Designing a minibinder against a DUF6922 domain-containing protein

The starting design is a helical minibinder of 93 residues: SSAFQRAVEESPERLERLRRELRALIEDPGPSPEKEERIVQIGMELIVIDFEGTEEERQKAEDWLRRASREQRRALLEEIEREFEAERRRLAQ

Its target is a DUF6922 domain-containing protein from Chloroflexota, or possibly one domain of it: MRDEASDAEIPISTCWLFPEYNFDLMTAEEFFPVIVERILNRGSWAEIRWLLNRYERERIAAWVQRHGYRRLDKRALHYWCWMLGIQAVHKPPWEIESQAIQ

Predicted complex (target, then binder):
């Protein structure tokens, strides 16, 4: 029996990234924030390629811009900002104010 | 899994009580040193769960929280509440 292709296709290879969730019940649409975080941080090249094909580039970039400072490690954040053309990311207020007082 | 998702999964009632207490303290107009210290204590517990950083980053967050206006503290709490609600919904799947 084929899986329903349009509804909840997340590569089985990624299941190890989501130990706290029931992988069989995850959907690509509802779990976008978790999926993008885990794959951008620790995904294989094949999983990254899937991610970039599954979601619009603008949606991924918006997530990185809004949440990447908090959710991505520093190397991943730098790389994905470069790859996605992101000039500035949202930062917590204690980082913004320290820069502004210069 | 991250400390944030684990905390939401393991102790959602405690986190809700902390958020409710922090909101009440922020909205209370009466100044007192005891209230301010409790705000910082609870606020830092929630910040560390949501934003696990280095000791230096935690110190910056604490210093900011001590200086923050009521409006700034409210805005931070609202952001934290949105993230907790979204995670609780996903964990209920």
């Amino acid at each position: 029996m084929r899986d329903e292709a349009s509804d909840a296709e997340i590569p089985i290879s990624t299941c190890w990234l989501f130990p706290e969730y029931n992988f069989d019940l995850m959907t690509a649409e509802e779990f976008f924030p978790v999926i993008v975080e885990r794959i951008l941080n620790r995904g294989s090249w094949a999983e990254i390629r899937w991610l970039l094909n599954r979601y619009e580039r603008e949606r991924i970039a918006a997530w990185v811009q809004r949440h990447g400072y908090r959710r991505l490690d520093k190397r991943a954040l730098h790389y994905w900002c470069w790859m996605l053309g992101i000039q500035a990311v949202h930062k917590p207020p204690w980082e913004i104010e320290s820069q502004a007082i210069q | 899994s991250s400390a944030f998702q684990r905390a939401v999964e393991e102790s959602p009632e405690r986190l809700e009580r902390l958020r409710r207490e922090l909101r009440a303290l922020i909205e209370d107009p009466g100044p007192s040193p005891e209230k301010e210290e409790r705000i910082v204590q609870i606020g830092m517990e929630l910040i560390v769960i949501d934003f696990e950083g280095t000791e230096e980053e935690r110190q910056k967050a604490e210093d900011w929280l001590r200086r923050a206006s009521r409006e700034q503290r409210r805005a931070l709490l609202e952001e934290i509440e949105r993230e907790f609600e979204a995670e609780r919904r996903r964990l209920a799947q």

Every structure and outcome described here is a model's prediction, and none has been tested by experiment.

The binder meets the target mainly through helices 3, 4 and 5. Binder Ile47, Lys60, Ala61, Trp64 and Leu76 gather around target Trp94, while binder Phe51 lies against target Tyr69 and Arg70. Binder Asp50, Glu79 and Glu83 form salt bridges with target Arg70, and Asp50 and Glu83 also reach target Arg71. Near the binder's C-terminus, Arg90 rests on target Tyr21, Phe31 and Val34, and from helix 1, binder Gln5 hydrogen-bonds to target Arg38. Each round makes one or more swaps in the best binder so far, called the incumbent.

1. After the swap of glutamate 83 to lysine, the binder is predicted to hold the target far more loosely than the starting design does. Binder Glu83, on helix 5, pairs with target Arg70 and Arg71. Lysine would put a positive charge beside both, so repulsion is a likely cause, although the variant cannot be placed on the target with confidence. The starting design remains the incumbent.

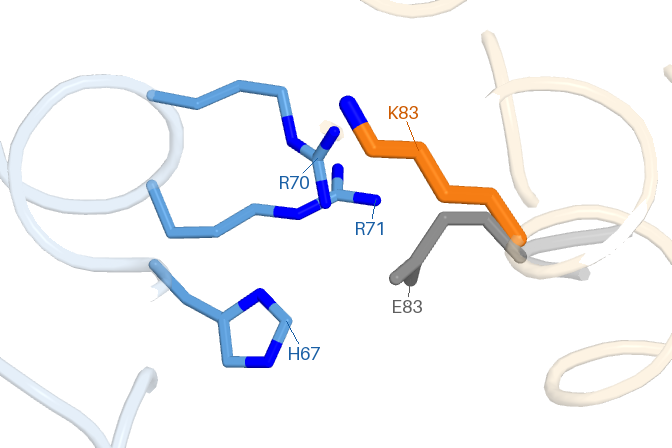
Glutamate 83 to lysine, laid onto the starting pose near target His67, Arg70 and Arg71, with the old side chain gray, the new one orange and target residues blue. The close-ups each come from a single predicted structure, whose polar contacts are dashed; the text goes by what most predictions agree on, which may be fewer bonds.

2. Versus the incumbent, aspartate 50 to tyrosine is predicted to bind better. On helix 3, binder Tyr50 gives up the aspartate's salt bridges to target Arg70 and Arg71, but lies against Arg70 and hydrogen-bonds to it. An aromatic ring offers arginine a broad surface, which may outweigh the lost charge pairing. The gain comes even though binder Phe51 leaves target Tyr69, and binder Glu57 and Glu83 lose their bridges to target Lys74 and Arg71, respectively. Tyr50 is carried forward.

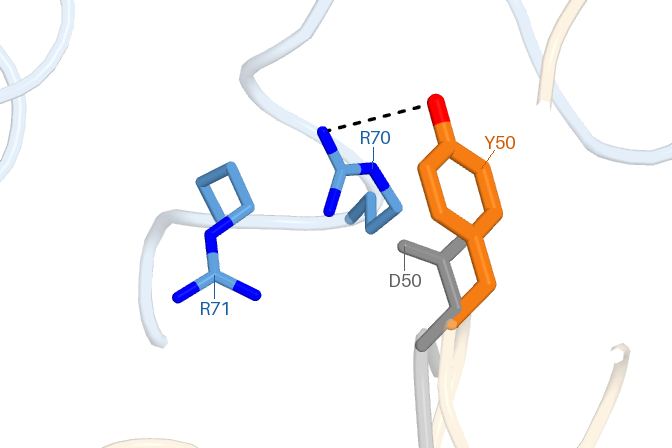
Aspartate 50 to tyrosine, with target Arg70 and Arg71.

3. Judged against the incumbent, the glutamine 93 to valine variant has a firmer predicted hold. At the binder's C-terminus, Gln93 hydrogen-bonds to target Glu30 and touches target Phe31. Valine drops the hydrogen bond, keeps Phe31 and adds target Leu25. Covering this nonpolar patch is probably worth more than a hydrogen bond for which water competes. Val93 is kept.

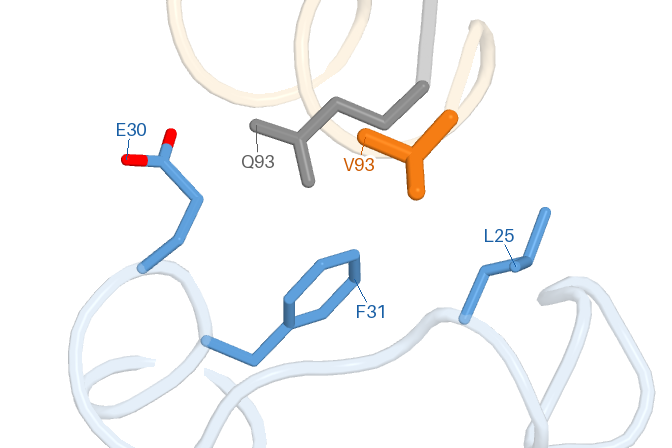
Glutamine 93 to valine, with target Leu25, Glu30 and Phe31.

4. This round evaluates arginine 82 to glutamate, and the binder is predicted to bind about as strongly as the incumbent. Binder Arg82, on helix 5, sits near the similarly charged target Arg66, and glutamate turns that encounter into a salt bridge. The cost of shedding water and fixing flexible side chains may cancel the attraction. The swap is not adopted in this round.

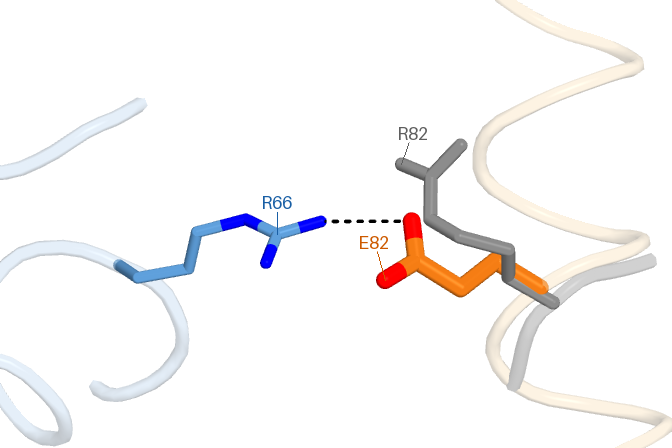
Arginine 82 to glutamate, with target Arg66.

5. The set of serine 1 to methionine, phenylalanine 51 to tryptophan and valine 93 to glutamine is predicted to underperform the incumbent. Binder Met1 only grazes target Glu20, where serine had no stable contact. Binder Trp51 touches target Arg70, Pro92 and Trp94, just as the incumbent's Phe51 does. Binder Gln93 regains target Glu30 but loses target Leu25. Undoing round 3 is a plausible cause, though the three effects are not separated, and none of the swaps is kept.

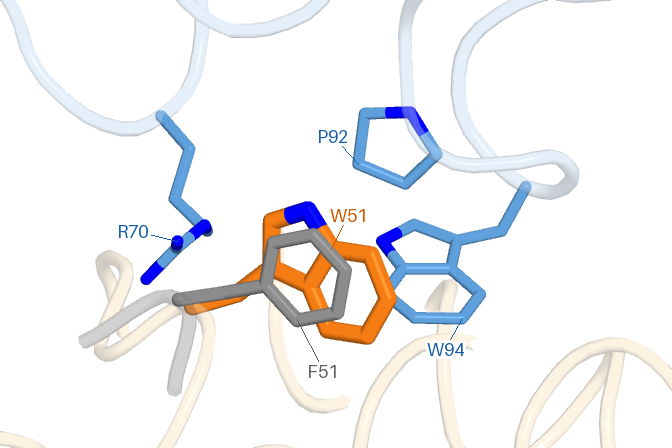
Phenylalanine 51 to tryptophan, with target Arg70, Pro92 and Trp94.

6. After phenylalanine 51 to tryptophan, glycine 53 to valine and arginine 82 to glutamate, the binder is expected to hold the target more tightly than the incumbent does. Here binder Trp51 keeps target Arg70, Pro92 and Trp94 and also reaches target Tyr69, His90 and Lys91. Binder Val53 leans on target Trp94 from a loop where glycine had no lasting contact, while binder Glu82 finds no steady partner. Elsewhere, binder Glu79 touches and hydrogen-bonds to target His90, and binder Leu76 leaves target Trp94. Fuller packing probably explains the gain, but this round alone cannot credit any one swap. All three are carried forward.

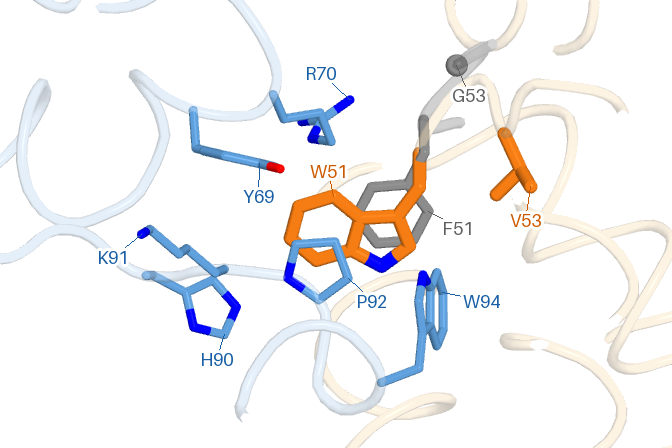
Phenylalanine 51 to tryptophan and glycine 53 to valine, with target Tyr69, Arg70, His90, Lys91, Pro92 and Trp94.

7. Versus the incumbent, the combination of phenylalanine 4 to isoleucine, alanine 61 to lysine and glutamate 83 to aspartate is predicted to bind far worse. Local changes are modest: binder position 4 still brushes target Arg70, position 61 still meets target Trp94, and Asp83 keeps the bridge to Arg70 while losing target His67. However, binder Gln5 loses its hydrogen bonds to target Glu20, Tyr21 and Arg38. That loss may outweigh new contacts such as a bridge from binder Glu52 to target Arg71, but the responsible swap is unclear. The incumbent stays.

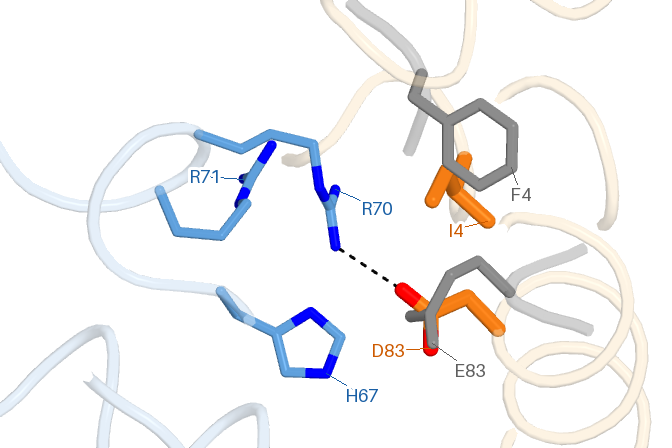
Glutamate 83 to aspartate and phenylalanine 4 to isoleucine, with target His67, Arg70 and Arg71.

8. Judged against the incumbent, the glutamate 83 to alanine variant has a looser modelled hold. Binder Glu83 lies against target His67 and pairs with target Arg70, and a methyl group maintains neither contact. A new bridge from binder Arg89 to target Glu30 apparently fails to compensate. Since alanine adds no repelling charge, the result suggests that the glutamate itself contributes. Glu83 stays.

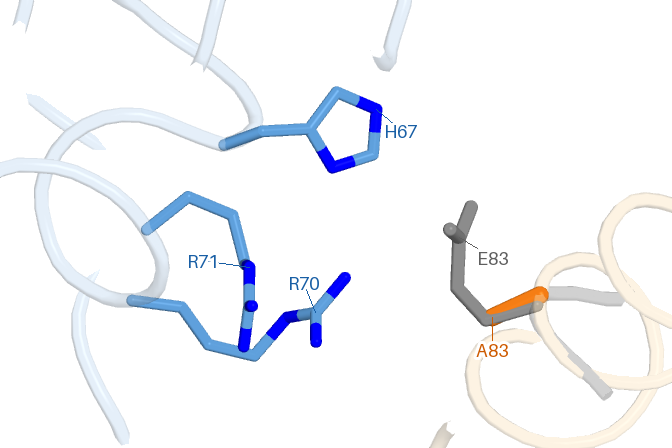
Glutamate 83 to alanine, with target His67, Arg70 and Arg71.

9. This round evaluates glutamate 83 to serine, and the binder is computed to bind more weakly than the incumbent. Binder Ser83 loses target His67 and only skims target Arg70, although binder Glu52 gains a bridge to target Arg71. Polarity alone seems a poor substitute for glutamate's reach and charge. The swap is dropped.

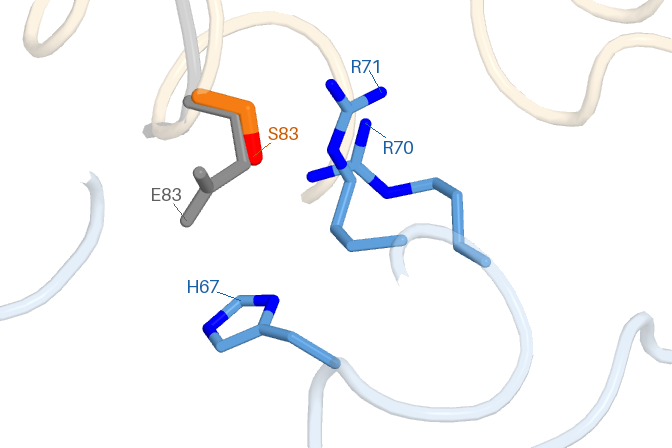
Glutamate 83 to serine, with target His67, Arg70 and Arg71.

10. The set of glutamine 5 to lysine, glutamate 83 to asparagine and arginine 90 to isoleucine is predicted to underperform the incumbent. Binder Lys5 loses the glutamine's hydrogen bonds, and binder Asn83 cannot form a salt bridge with target Arg70, which pairs with binder Glu87 instead. Binder Trp51 also slips off target Tyr69 and His90. Binder Ile90 keeps target Tyr21, Phe31 and Val34, adds target Pro33 and removes a positive charge near target Arg71. That looks chemically sensible, but any benefit is hidden within the set, which is discarded.

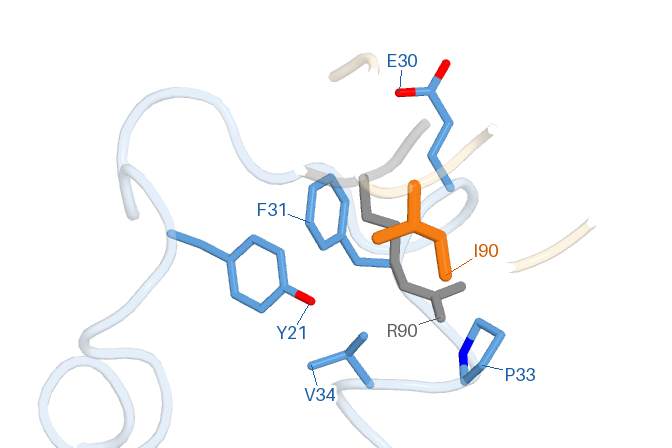
Arginine 90 to isoleucine, with target Tyr21, Glu30, Phe31, Pro33 and Val34.

11. After glutamine 5 to glutamate, leucine 91 to alanine and valine 93 to glutamine, the binder is predicted to hold the target far more loosely than the incumbent does. Binder Glu5 trades the glutamine's hydrogen bonds for a bridge to target Arg71, at the price of approaching the negative target Glu37. Binder Ala91 no longer reaches target Tyr21, and binder Gln93 loses target Leu25. Binder Glu87 and Arg90 also let go of target Tyr21 and Phe31, respectively. Polar and nonpolar losses probably add up across this region, and the incumbent stands.

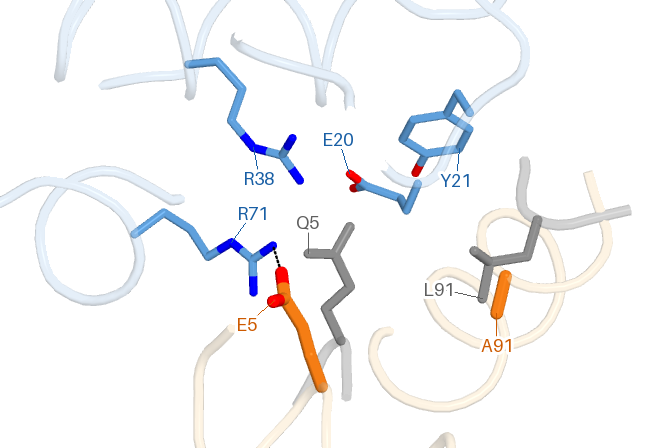
Glutamine 5 to glutamate and leucine 91 to alanine, with target Glu20, Tyr21, Arg38 and Arg71.

12. Versus the incumbent, tryptophan 64 to phenylalanine is expected to bind worse. Either ring, on binder helix 4, touches target Pro93 and Trp94, but with phenylalanine there, binder Trp51 loses target Tyr69 and His90. The larger ring may both cover more surface and help seat the rest of the interface. Trp64 is retained.

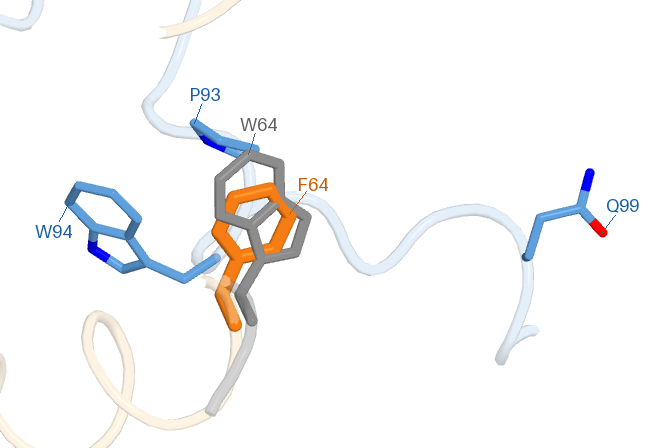
Tryptophan 64 to phenylalanine, with target Pro93, Trp94 and Gln99.

13. Judged against the incumbent, the tryptophan 51 to phenylalanine variant has a looser predicted hold. The smaller ring keeps target Arg70, Pro92 and Trp94 but loses target Tyr69, His90 and Lys91. This reversal isolates one swap from round 6 and indicates that Trp51 helps in this design, probably through its wider reach. Its presence in the losing set of round 5 shows why a swap should not be judged by its group alone. Trp51 stays.

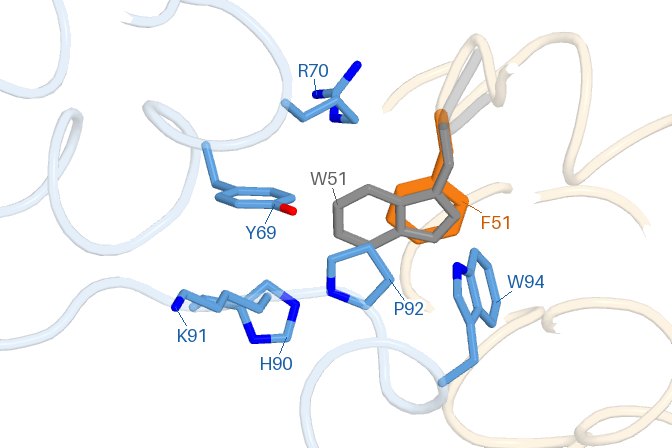
Tryptophan 51 to phenylalanine, with target Tyr69, Arg70, His90, Lys91, Pro92 and Trp94.

14. This round evaluates glutamate 87 to arginine, and the binder is predicted to bind far more weakly than the incumbent. Binder Glu87, on helix 5, hydrogen-bonds to target Tyr21, whereas arginine brings positive charge close to target Arg70 and Arg71. Binder Gln5 also loses its bonds to target Glu20 and Arg38. As in round 1, repulsion from the arginine pair is a likely cause. Glu87 is retained.

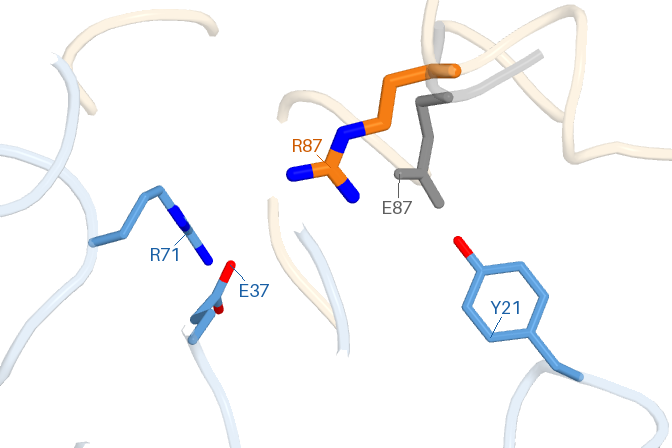
Glutamate 87 to arginine, with target Tyr21, Glu37 and Arg71.

15. The swap of glutamate 83 to leucine is predicted to underperform the incumbent by a wide margin. Binder Leu83 rests on target Arg70 but cannot pair with its charge, and the contact with target His67 disappears. The binder shifts on the target, forming salt bridges elsewhere while its Gln5 parts from target Glu20 and Tyr21. This suggests that Glu83 helps position the binder in a way that nonpolar bulk cannot. The swap is dropped.

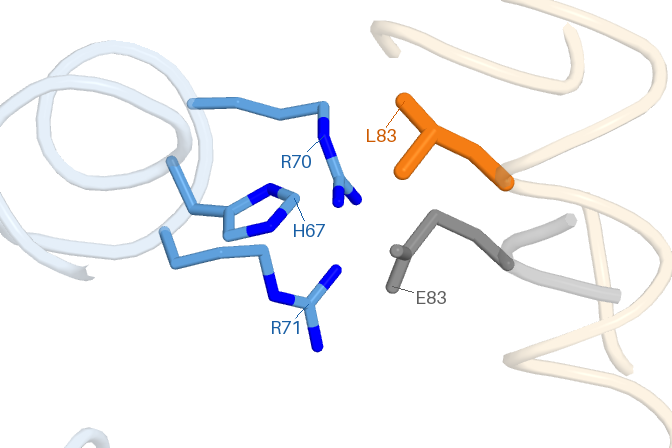
Glutamate 83 to leucine, with target His67, Arg70 and Arg71.

16. After glutamate 57 to arginine, the binder is modelled as holding the target about as tightly as the incumbent does. On helix 4, binder Glu57 sits near the negative target Glu95, and arginine makes a salt bridge with it. As in round 4, repairing a charge mismatch brings no clear gain, perhaps because water screens the pair. The incumbent stays.

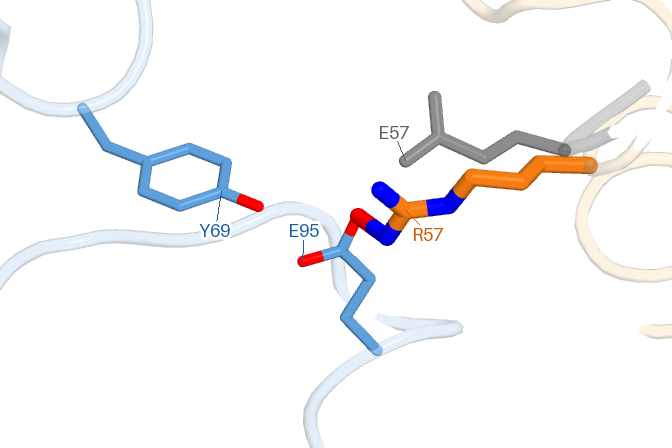
Glutamate 57 to arginine, with target Tyr69 and Glu95.

17. Versus the incumbent, leucine 91 to glutamate is predicted to bind about equally well. Binder Leu91, late in helix 5, rests on target Tyr21. Glutamate makes no lasting contact, and binder Glu87 loses its hydrogen bond to the same tyrosine. The contacts do not explain why these losses cost so little. The swap is not adopted.

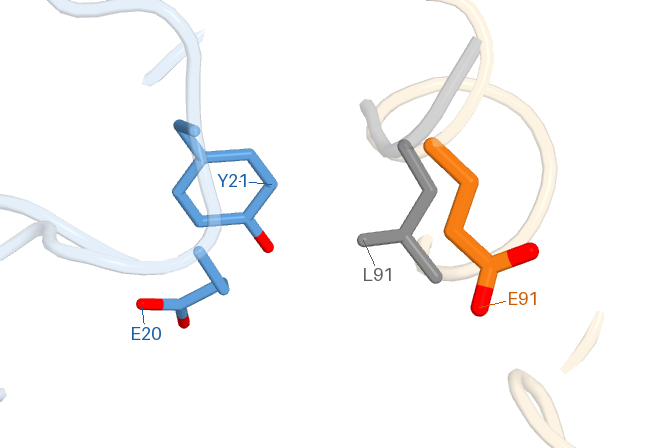
Leucine 91 to glutamate, with target Glu20 and Tyr21.

The best design overall is the incumbent from round 6: SSAFQRAVEESPERLERLRRELRALIEDPGPSPEKEERIVQIGMELIVIYWEVTEEERQKAEDWLRRASREQRRALLEEIEEEFEAERRRLAV

It differs from the start by Tyr50, Trp51, Val53, Glu82 and Val93. It is predicted to bind far better than the starting design, and its interface is modelled with confidence.

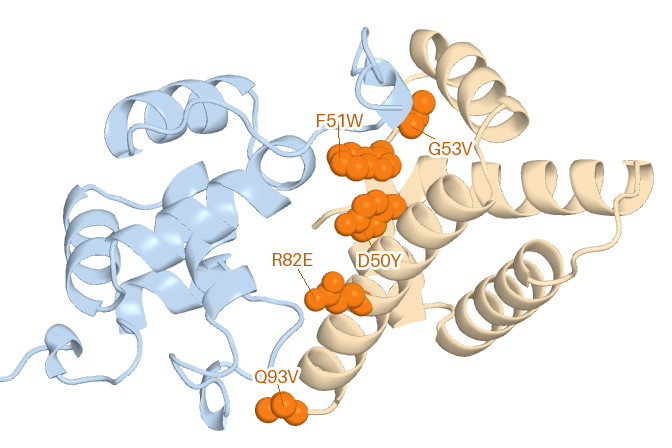
The final complex, with the target pale blue, the binder pale orange and the side chains that differ from the start as orange spheres.

Against this target, the predictions favor large aromatic side chains around target Arg70 and the stretch from target His90 to Trp94. On the binder, that means tyrosine at position 50 and tryptophan rather than phenylalanine at positions 51 and 64. They also favor a nonpolar valine at binder position 93, against target Leu25 and Phe31. Binder Val53 may add useful packing on target Trp94, but it is never tried alone.

Among the binder's polar positions, the predictions most clearly favor glutamate at 83, which has both the length to meet target His67 and the charge to pair with target Arg70. Binder Gln5, whose amide can donate and accept hydrogen bonds, also seems worth keeping, though the evidence is indirect. Binder positions 57, 82 and 91 tolerate the single swaps tried, and a new salt bridge is no guarantee of a gain. The predictions argue against short or uncharged side chains at binder position 83, and strongly against leucine there or positive charge at 83 or 87, beside the target's Arg70 and Arg71.